# Reading a Helical Binder's Interface, One Swap at a Time

## The surface and the starting contacts

The binder covers a patch of the target where helices meet the edge of a sheet. Aromatic and aliphatic side chains make up much of this surface, with acidic residues and lysines set among them. A partner here has to cover grease and answer charge at the same time.

The target is the polymerase beta nucleotidyltransferase domain-containing protein, and the sequence shown may be only one domain of it. The binder is a 64-residue minibinder. Every structure and ranking below is computed; nobody has made these binders or tested them in the lab, so all binding effects are predictions.

Target sequence: MISEKDKEIIIKYSKKYNVSSVILFGSSTRNDRESNDIDIGVKGIEPGLFFDFYAELYKNLSKPVDLIDLSKKSLFSKLVEKRGIRIYGCSCYR

Starting binder sequence: SMSPKELAETKVKHAAAKKAFDAALELWYDNKDKVSYAEAQRLYDEVERLSEKITEYYAKIFMN

The predicted pose of the binder on its target:
């Protein structure tokens, strides 16, 4: 479960960094428990900007953030894309 | 396959790696001259490696 304030912050920086989509995953997607971390996957970010984007989220979100780049194909990335909740961007074309 | 004890140990290693990466990310935010891109990438890759091991453990439980 993620606050509306934290969601707004994620959307703000997603626009600033021109990312294609952002997916919430892990315990942050659960409605029946509190999460200690905010787990986010990002798609379509310029590689040289990944740590800049990560740092903005790190400094501005209310909880520790775990950010992954979904352009890297792994079992983890596939599960995040399959089971996560899209909070920014379009899933029309992969 | 990894045992429950080995999973717990991997989670401890993951927490330590995350702490190291977060410290580098803090320096990146404040003063990029203190952390190179390559060093930030190396620390991030270790976090990701350990995350993948943990994910593989749980994926076997839920995908079978």

Two binder helices supply nearly all the starting contacts. On helix 1, binder Phe21, Leu25, Trp28 and Tyr29 lie against target helix residues including Phe51, Tyr54, Ala55 and Tyr58, while binder Lys18 pairs with target Asp66. On helix 2, binder Tyr44 packs on target Phe50, Phe51 and Tyr54, and its side chain hydrogen-bonds to the backbone of target Leu67. Further along that helix, binder Thr55 touches target Phe76. This design is the first baseline. Each round changes two or three residues at once, so a ranking belongs to the whole set of swaps.

## Helix 2, positions 51 to 56

The first round brings in S51F, T55I and E56I, all on binder helix 2. The trio ranks better than the starting design and becomes the new baseline. Binder Ser51 and Glu56 had no steady contact with the target. Phe51 now packs on target Phe25, Asp39, Asp66 and Ile68, and Ile56 joins Ile55 against target Phe76. Nearby, binder Ala59 gains a contact with target Leu79. A likely reason is that larger, greasier side chains cover more of this largely hydrophobic patch, though the round can't say which of the three matters most.

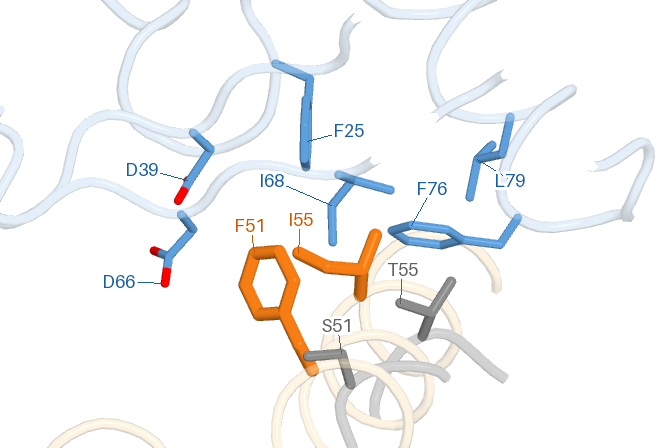
Close-up of S51F and T55I, with the old side chains in gray, the new ones in orange, and target residues Phe25, Asp39, Asp66, Ile68, Phe76 and Leu79 in blue. These views use one predicted model apiece and draw its polar contacts as dashes; the text follows the consensus of the predictions, so the two can differ.

## Helix 1 and the tyrosines facing it

Next come E26Y on helix 1 and Q41I on helix 2. Together they rank worse, so the baseline stays. Binder Glu26 packs on target Tyr58 and Lys59 and forms a salt bridge with that lysine. Tyr26 still packs on both, but it carries no charge to pair with Lys59, which may be part of the cost. Binder residue 41 rests on target Phe51 with either side chain. Elsewhere, binder Leu25 loses target Tyr58, and binder Trp28 loses its hydrogen bond to target Asp52.

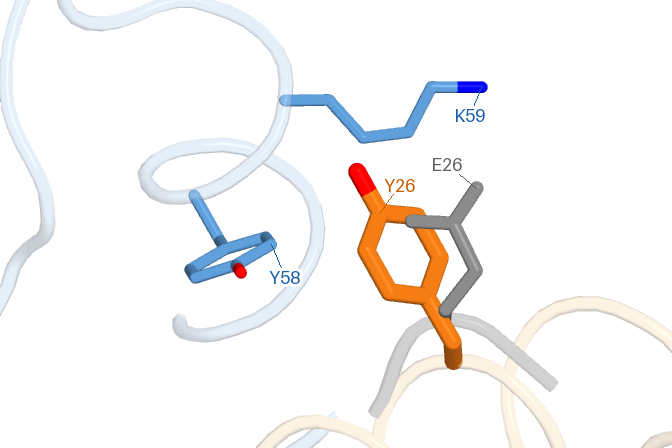
Close-up of E26Y beside target residues Tyr58 and Lys59.

The following round combines K18Q and Y29E on helix 1 with Y37F on helix 2. It ranks far worse, and the baseline is kept. In the baseline, binder Lys18 pairs with target Asp66 and hydrogen-bonds to the backbone of target Val65. Binder Tyr29 packs on target Ala55, Glu56 and Lys59, and binder Tyr37 on target Phe51. With the swaps in place, the model no longer settles on a trustworthy complex, so there are no new contacts to read. One plausible factor is that neutral glutamine can't replace lysine's salt bridge.

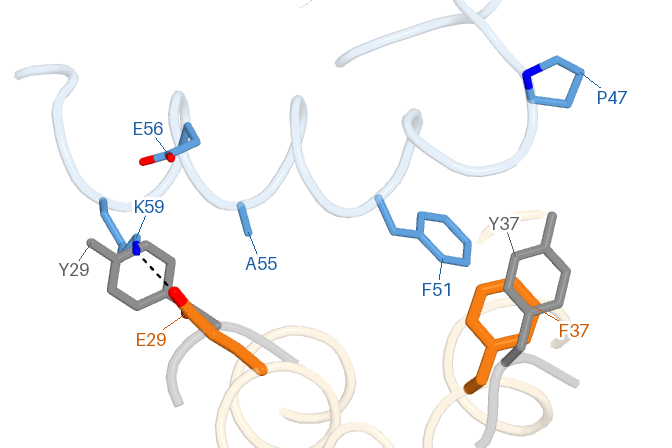
Close-up of Y29E and Y37F, with target residues Pro47, Phe51, Ala55, Glu56 and Lys59.

Another trio follows: F21Y on helix 1, with Y44A and F62M on helix 2. This set also ranks far worse and is dropped. Binder Phe21 packs on target Phe51 and Tyr54. Binder Tyr44 covers those two plus target Phe50 and holds the backbone of target Leu67, while binder Phe62 makes only marginal contact with target Arg30 and Arg83. Again the prediction gives no dependable placement. Alanine is far smaller than tyrosine and can't cover the same aromatic surface, which probably hurts, but the round doesn't separate the three swaps.

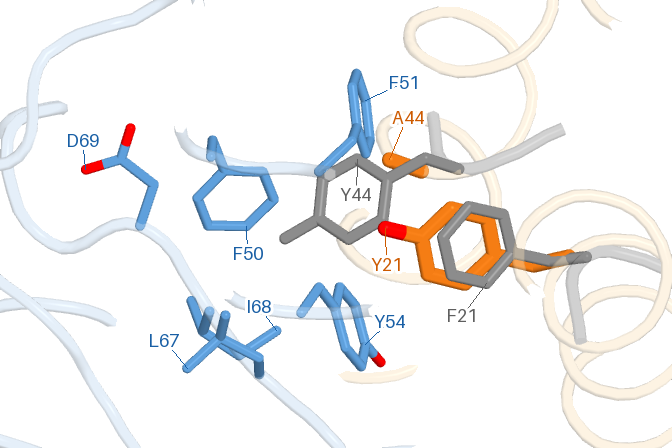
Close-up of Y44A and F21Y, with target residues Phe50, Phe51, Tyr54, Leu67, Ile68 and Asp69.

## Across both helices, positions 25 to 56

Now Y29F on helix 1 is paired with F51H on helix 2. The pair ranks worse than the baseline, which stays in place. Phe29 keeps target Ala55 and Lys59 but loses Glu56. His51 gains a hydrogen bond to target Asp39 and still packs on target Phe25 and Asp66, yet it gives up Ile68. Histidine is more polar than phenylalanine, so it may suit the greasy part of this site less well, even with the added bond.

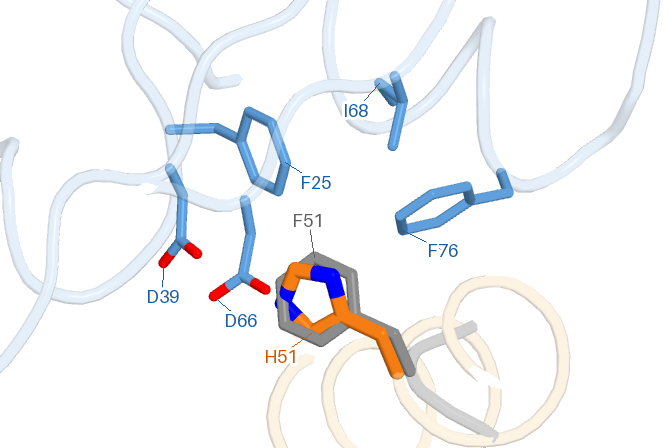
Close-up of F51H, with target residues Phe25, Asp39, Asp66, Ile68 and Phe76.

L25V on helix 1 and I56V on helix 2 are both small trims. They rank worse together, and the baseline holds. Binder Leu25 packs on target Tyr54, Ala55 and Tyr58; Val25 keeps the first two and loses Tyr58. Val56 has no steady contact where Ile56 had target Phe76. Two new hydrogen bonds appear, from binder Asp22 to target Tyr54 and from binder Tyr37 to the backbone of target Pro47, while binder Tyr44 loses target Tyr54. Valine is smaller than either residue it replaces, so reduced hydrophobic cover is a reasonable explanation.

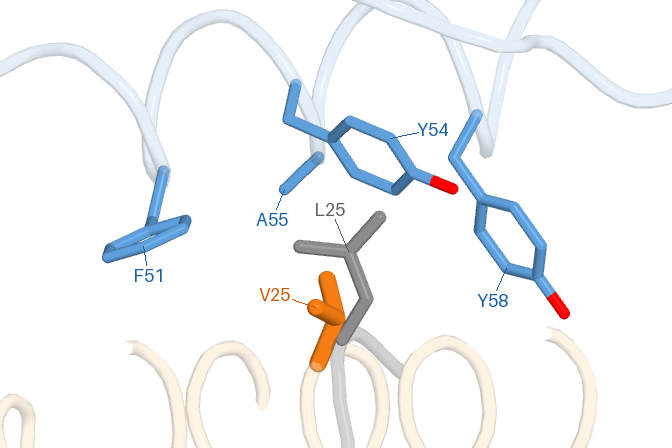
Close-up of L25V, with target residues Phe51, Tyr54, Ala55 and Tyr58.

Position 25 changes again, this time as L25R, alongside E52R on helix 2. The result ranks far worse and isn't carried forward. The baseline Leu25 sits against two target tyrosines and an alanine, and binder Glu52 packs on target Phe76. No reliable complex comes out of the prediction. Arginine's charge is probably a poor replacement for leucine's grease, but E52R reverses a charge in the same round and could share the blame.

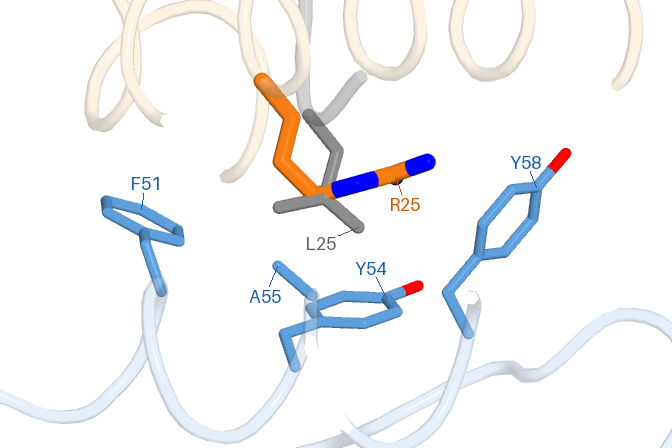
Close-up of L25R, with target residues Phe51, Tyr54, Ala55 and Tyr58.

L25P and E52K revisit the same two positions. This pair, too, ranks far worse, leaving the baseline unchanged. The contacts at stake are those of the previous round, and once more the model can't place the binder with any confidence. Proline usually disrupts a helix, and position 25 lies within helix 1, so damage to the binder's own shape is a likely contributor.

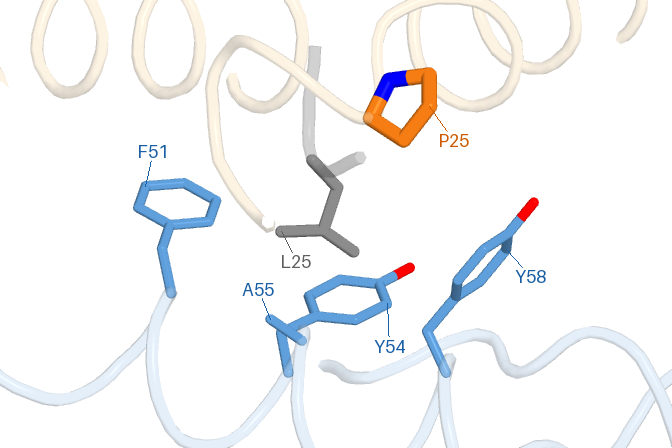
Close-up of L25P, with target residues Phe51, Tyr54, Ala55 and Tyr58.

Y29W on helix 1 then joins Y44L on helix 2. The combination ranks worse, and the baseline survives. Trp29 packs on the same three target residues as Tyr29. Leu44 also keeps target Phe50, Phe51 and Tyr54, but it can't form tyrosine's hydrogen bond to the backbone of Leu67. Binder Glu48 picks up target Ile68 as binder Phe51 loses it. Leucine's lack of an aromatic ring may matter at 44, though with so much packing retained, the contacts explain the drop only in part.

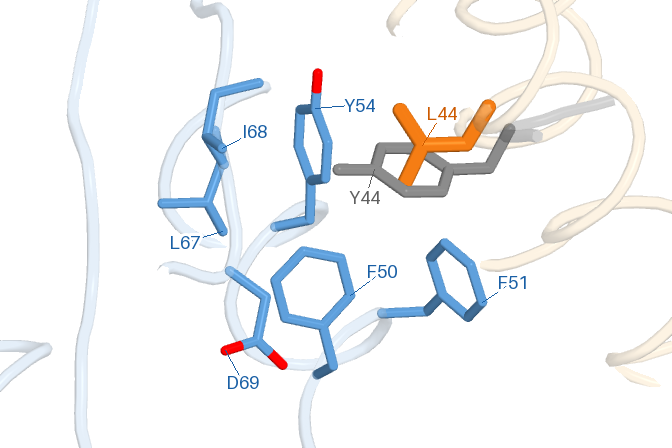
Close-up of Y44L, with target residues Phe50, Phe51, Tyr54, Leu67, Ile68 and Asp69.

## Position 54 and the end of helix 2

I54R and F62D both fall on helix 2. They rank better than the baseline and replace it. Binder Ile54 had no steady contact; Arg54 forms a salt bridge with target Asp66 and a hydrogen bond to target Tyr54. The new positive charge beside an acidic residue is a sensible candidate for the gain. Asp62 now packs on target Phe76, a less obvious match. The whole binder also shifts: binder Asp30 pairs with target Lys59, and binder Trp28 and Tyr29 pack on target Asp52, while Trp28 gives up its hydrogen bond there. Binder Tyr37 and Ala40 leave target Phe51. Because the pose moves, the improvement can't be pinned on one residue.

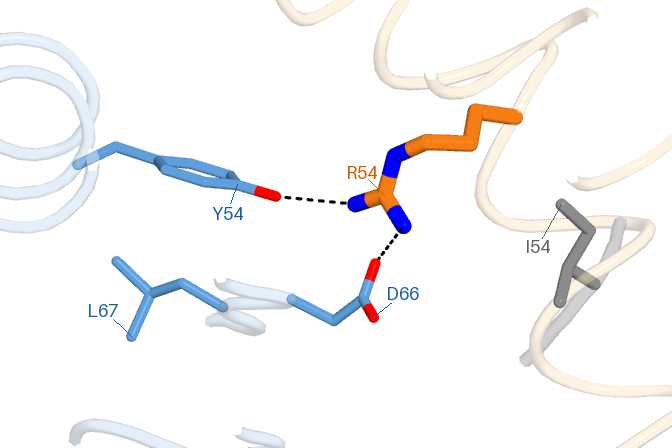
Close-up of I54R, with the old binder laid onto the new pose and target residues Tyr54, Asp66 and Leu67.

From this new baseline, F21L on helix 1 is tried with Y44D on helix 2. The pair ranks far worse and is set aside. Leu21 keeps target Tyr54 but loses Phe51. Asp44 makes only a faint contact with target Phe51, where the baseline tyrosine packs firmly, and binder Leu25 loses target Tyr58. Both swaps remove an aromatic ring near target Phe51, and that shared loss probably counts against them.

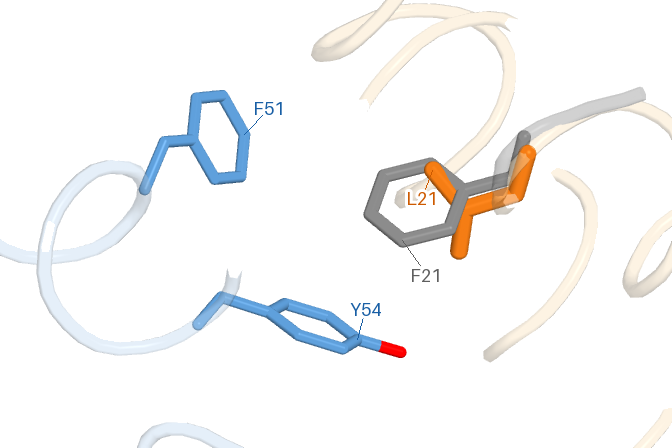
Close-up of F21L, with target residues Phe51 and Tyr54.

The next trio is D22S on helix 1, with Y58F and D62L on helix 2. It ranks about the same, so the baseline isn't replaced. Ser22 still packs on target Tyr58. Phe58 keeps target Phe25 and Asp66 and gains Ile68, but loses Phe76 and, lacking a hydroxyl, the hydrogen bond to target Asp39. Leu62 adds target Phe25 to Phe76. Binder Lys18 gains a salt bridge with target Asp37 but loses its bond to the backbone of Val65, and binder Leu25 loses Tyr58. Gains and losses seem to offset each other.

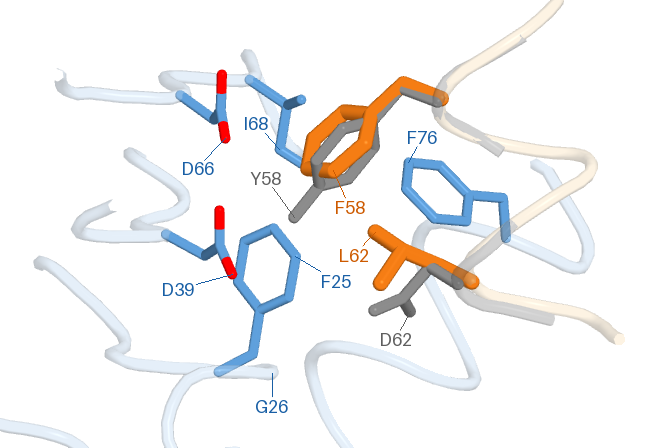
Close-up of Y58F and D62L, with target residues Phe25, Gly26, Asp39, Asp66, Ile68 and Phe76.

I55T and D62F are next on helix 2, each restoring the residue found in the starting design. The pair ranks better and becomes the baseline. Binder Ile55 packed on target Ile68; Thr55 only grazes target Phe76. Phe62, by contrast, packs on target Phe25, Phe76, Leu79 and Val80, where Asp62 touched Phe76 alone. A large aromatic side chain suits that hydrophobic cluster, a likely source of the gain. Binder Arg54 also adds a hydrogen bond to the backbone of target Leu67, while binder Leu25 loses target Tyr58.

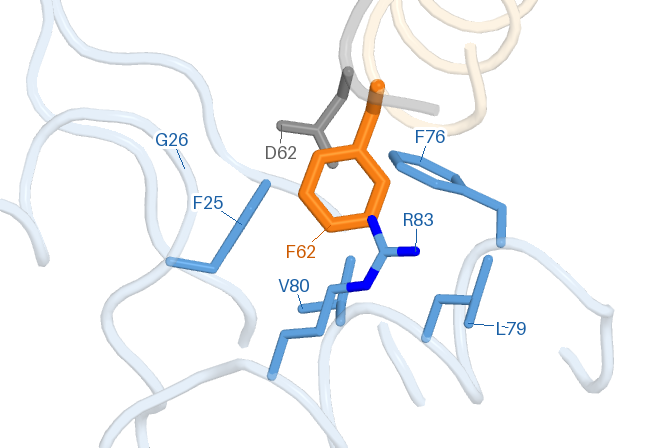
Close-up of D62F, with target residues Phe25, Gly26, Phe76, Leu79, Val80 and Arg83.

## The aromatic face, position 58 and Leu25

W28M and Y29R on helix 1 come with Y44M on helix 2. As a set they rank worse, and the baseline remains. Met28 keeps target Phe51 but loses Asp52. Arg29 keeps only Ala55 of the residues Tyr29 touched, giving up Asp52, Lys59 and both its packing on and hydrogen bond to Glu56. Met44 still packs on target Phe51. Binder Asp30 loses its salt bridge with target Lys59, although binder Leu25 regains Tyr58. Three aromatic rings disappear at once, which may weaken the predicted fit to this aromatic surface.

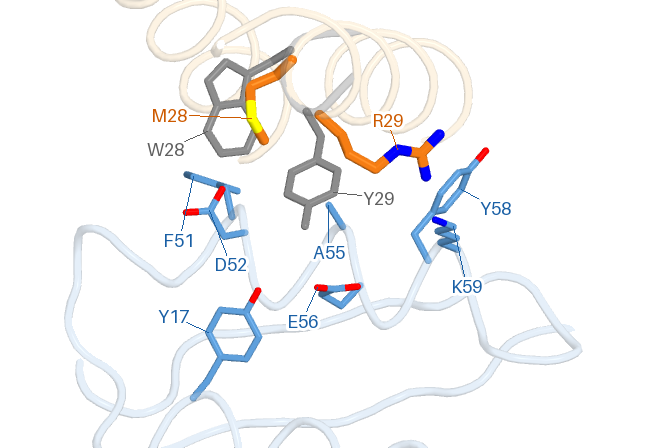
Close-up of Y29R and W28M, with target residues Tyr17, Phe51, Asp52, Ala55, Glu56, Tyr58 and Lys59.

Y58K and A59F sit side by side on helix 2. They rank about the same as the baseline, which is retained. Binder Tyr58 packs on target Phe25, Asp66, Ile68 and Phe76 and hydrogen-bonds to Asp39. Lys58 drops Ile68 and Phe76 but forms salt bridges with Asp39 and Asp66. Residue 59 packs on target Phe76 in either form. Binder His14 gains a hydrogen bond to Asp66, yet binder Lys18 loses its packing and salt bridge there. The new lysine may simply be taking over a charge pairing that Lys18 already provided.

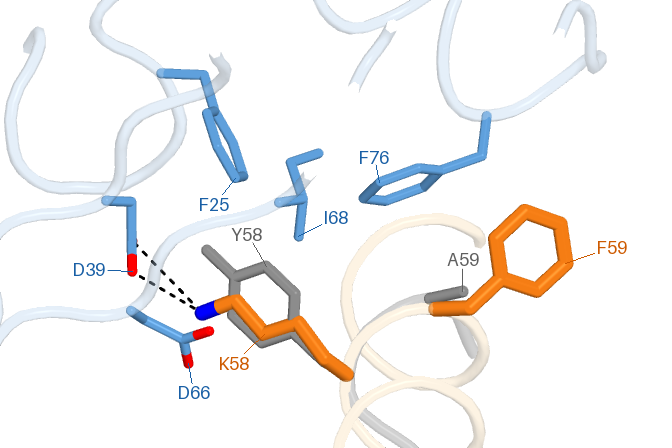
Close-up of Y58K and A59F, with target residues Phe25, Asp39, Asp66, Ile68 and Phe76.

L25W on helix 1 is paired with A59L on helix 2. They rank far worse, and the baseline is kept. Trp25 packs on target Tyr54, Ala55 and Tyr58 and hydrogen-bonds to the backbone of target Phe51, but loses its packing on Phe51. Leu59 still meets Phe76. Binder Asp22 gains a hydrogen bond to target Tyr54, while Asp22 and Glu26 both lose Tyr58 and binder Lys18 loses its salt bridge with Asp66. Tryptophan's bulk may push the neighboring contacts out of place, though the contacts alone don't fully explain so large a drop.

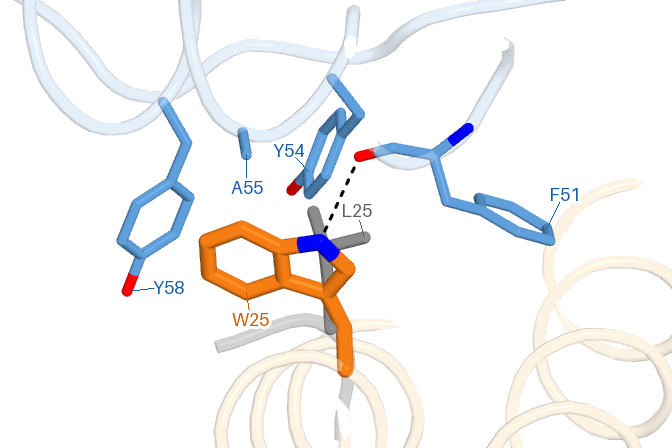
Close-up of L25W, with target residues Phe51, Tyr54, Ala55 and Tyr58.

## The complete interface

The best design overall is the baseline set by I55T and D62F. It ranks far better than the start, from which it differs only by S51F, I54R and E56I.

Final binder sequence: SMSPKELAETKVKHAAAKKAFDAALELWYDNKDKVSYAEAQRLYDEVERLFEKRTIYYAKIFMN

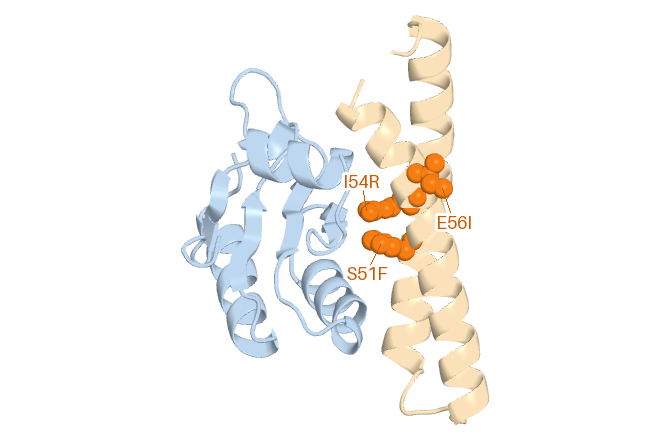
The whole final complex, with the target in pale blue, the binder in pale orange, and the side chains that differ from the start as orange spheres.

For this target, the predictions favor an aromatic and aliphatic face on helix 1. Leucine is the best choice tried at binder position 25: valine, arginine, proline and tryptophan all appear in lower-ranked sets. Phenylalanine at 21 and tyrosine at 29 and 44 also outlast every alternative tried, as does tryptophan at 28 in its single test. Partner swaps muddy each case, but trading these residues for charged or smaller ones looks risky.

Charge seems most useful where it has a partner. Binder Lys18 and Arg54 both pair with target Asp66, binder Lys32 with Asp52, binder Asp30 with Lys59, and binder Glu52 with Lys72. Both sets that made position 52 positive rank far worse, though each also altered Leu25.

On helix 2, phenylalanine is favored at 51 and, in the final pose, at 62, where it covers target Phe25, Phe76, Leu79 and Val80. Position 62 depends on context, since aspartate arrived there in an improving set and phenylalanine returned in another. Position 55 is equally unsettled, with isoleucine and threonine each part of a gain. Ile56 stays in the final design without a listed target contact, so its value is unclear. Position 58 looks tolerant: tyrosine, phenylalanine and lysine rank about level in the sets tried.

The overall recipe the predictions favor is a snug aromatic and leucine face, positive charge near target Asp66, and negative charge near the target's lysines. They argue against proline within helix 1, and against giving up aromatic cover around target Phe51.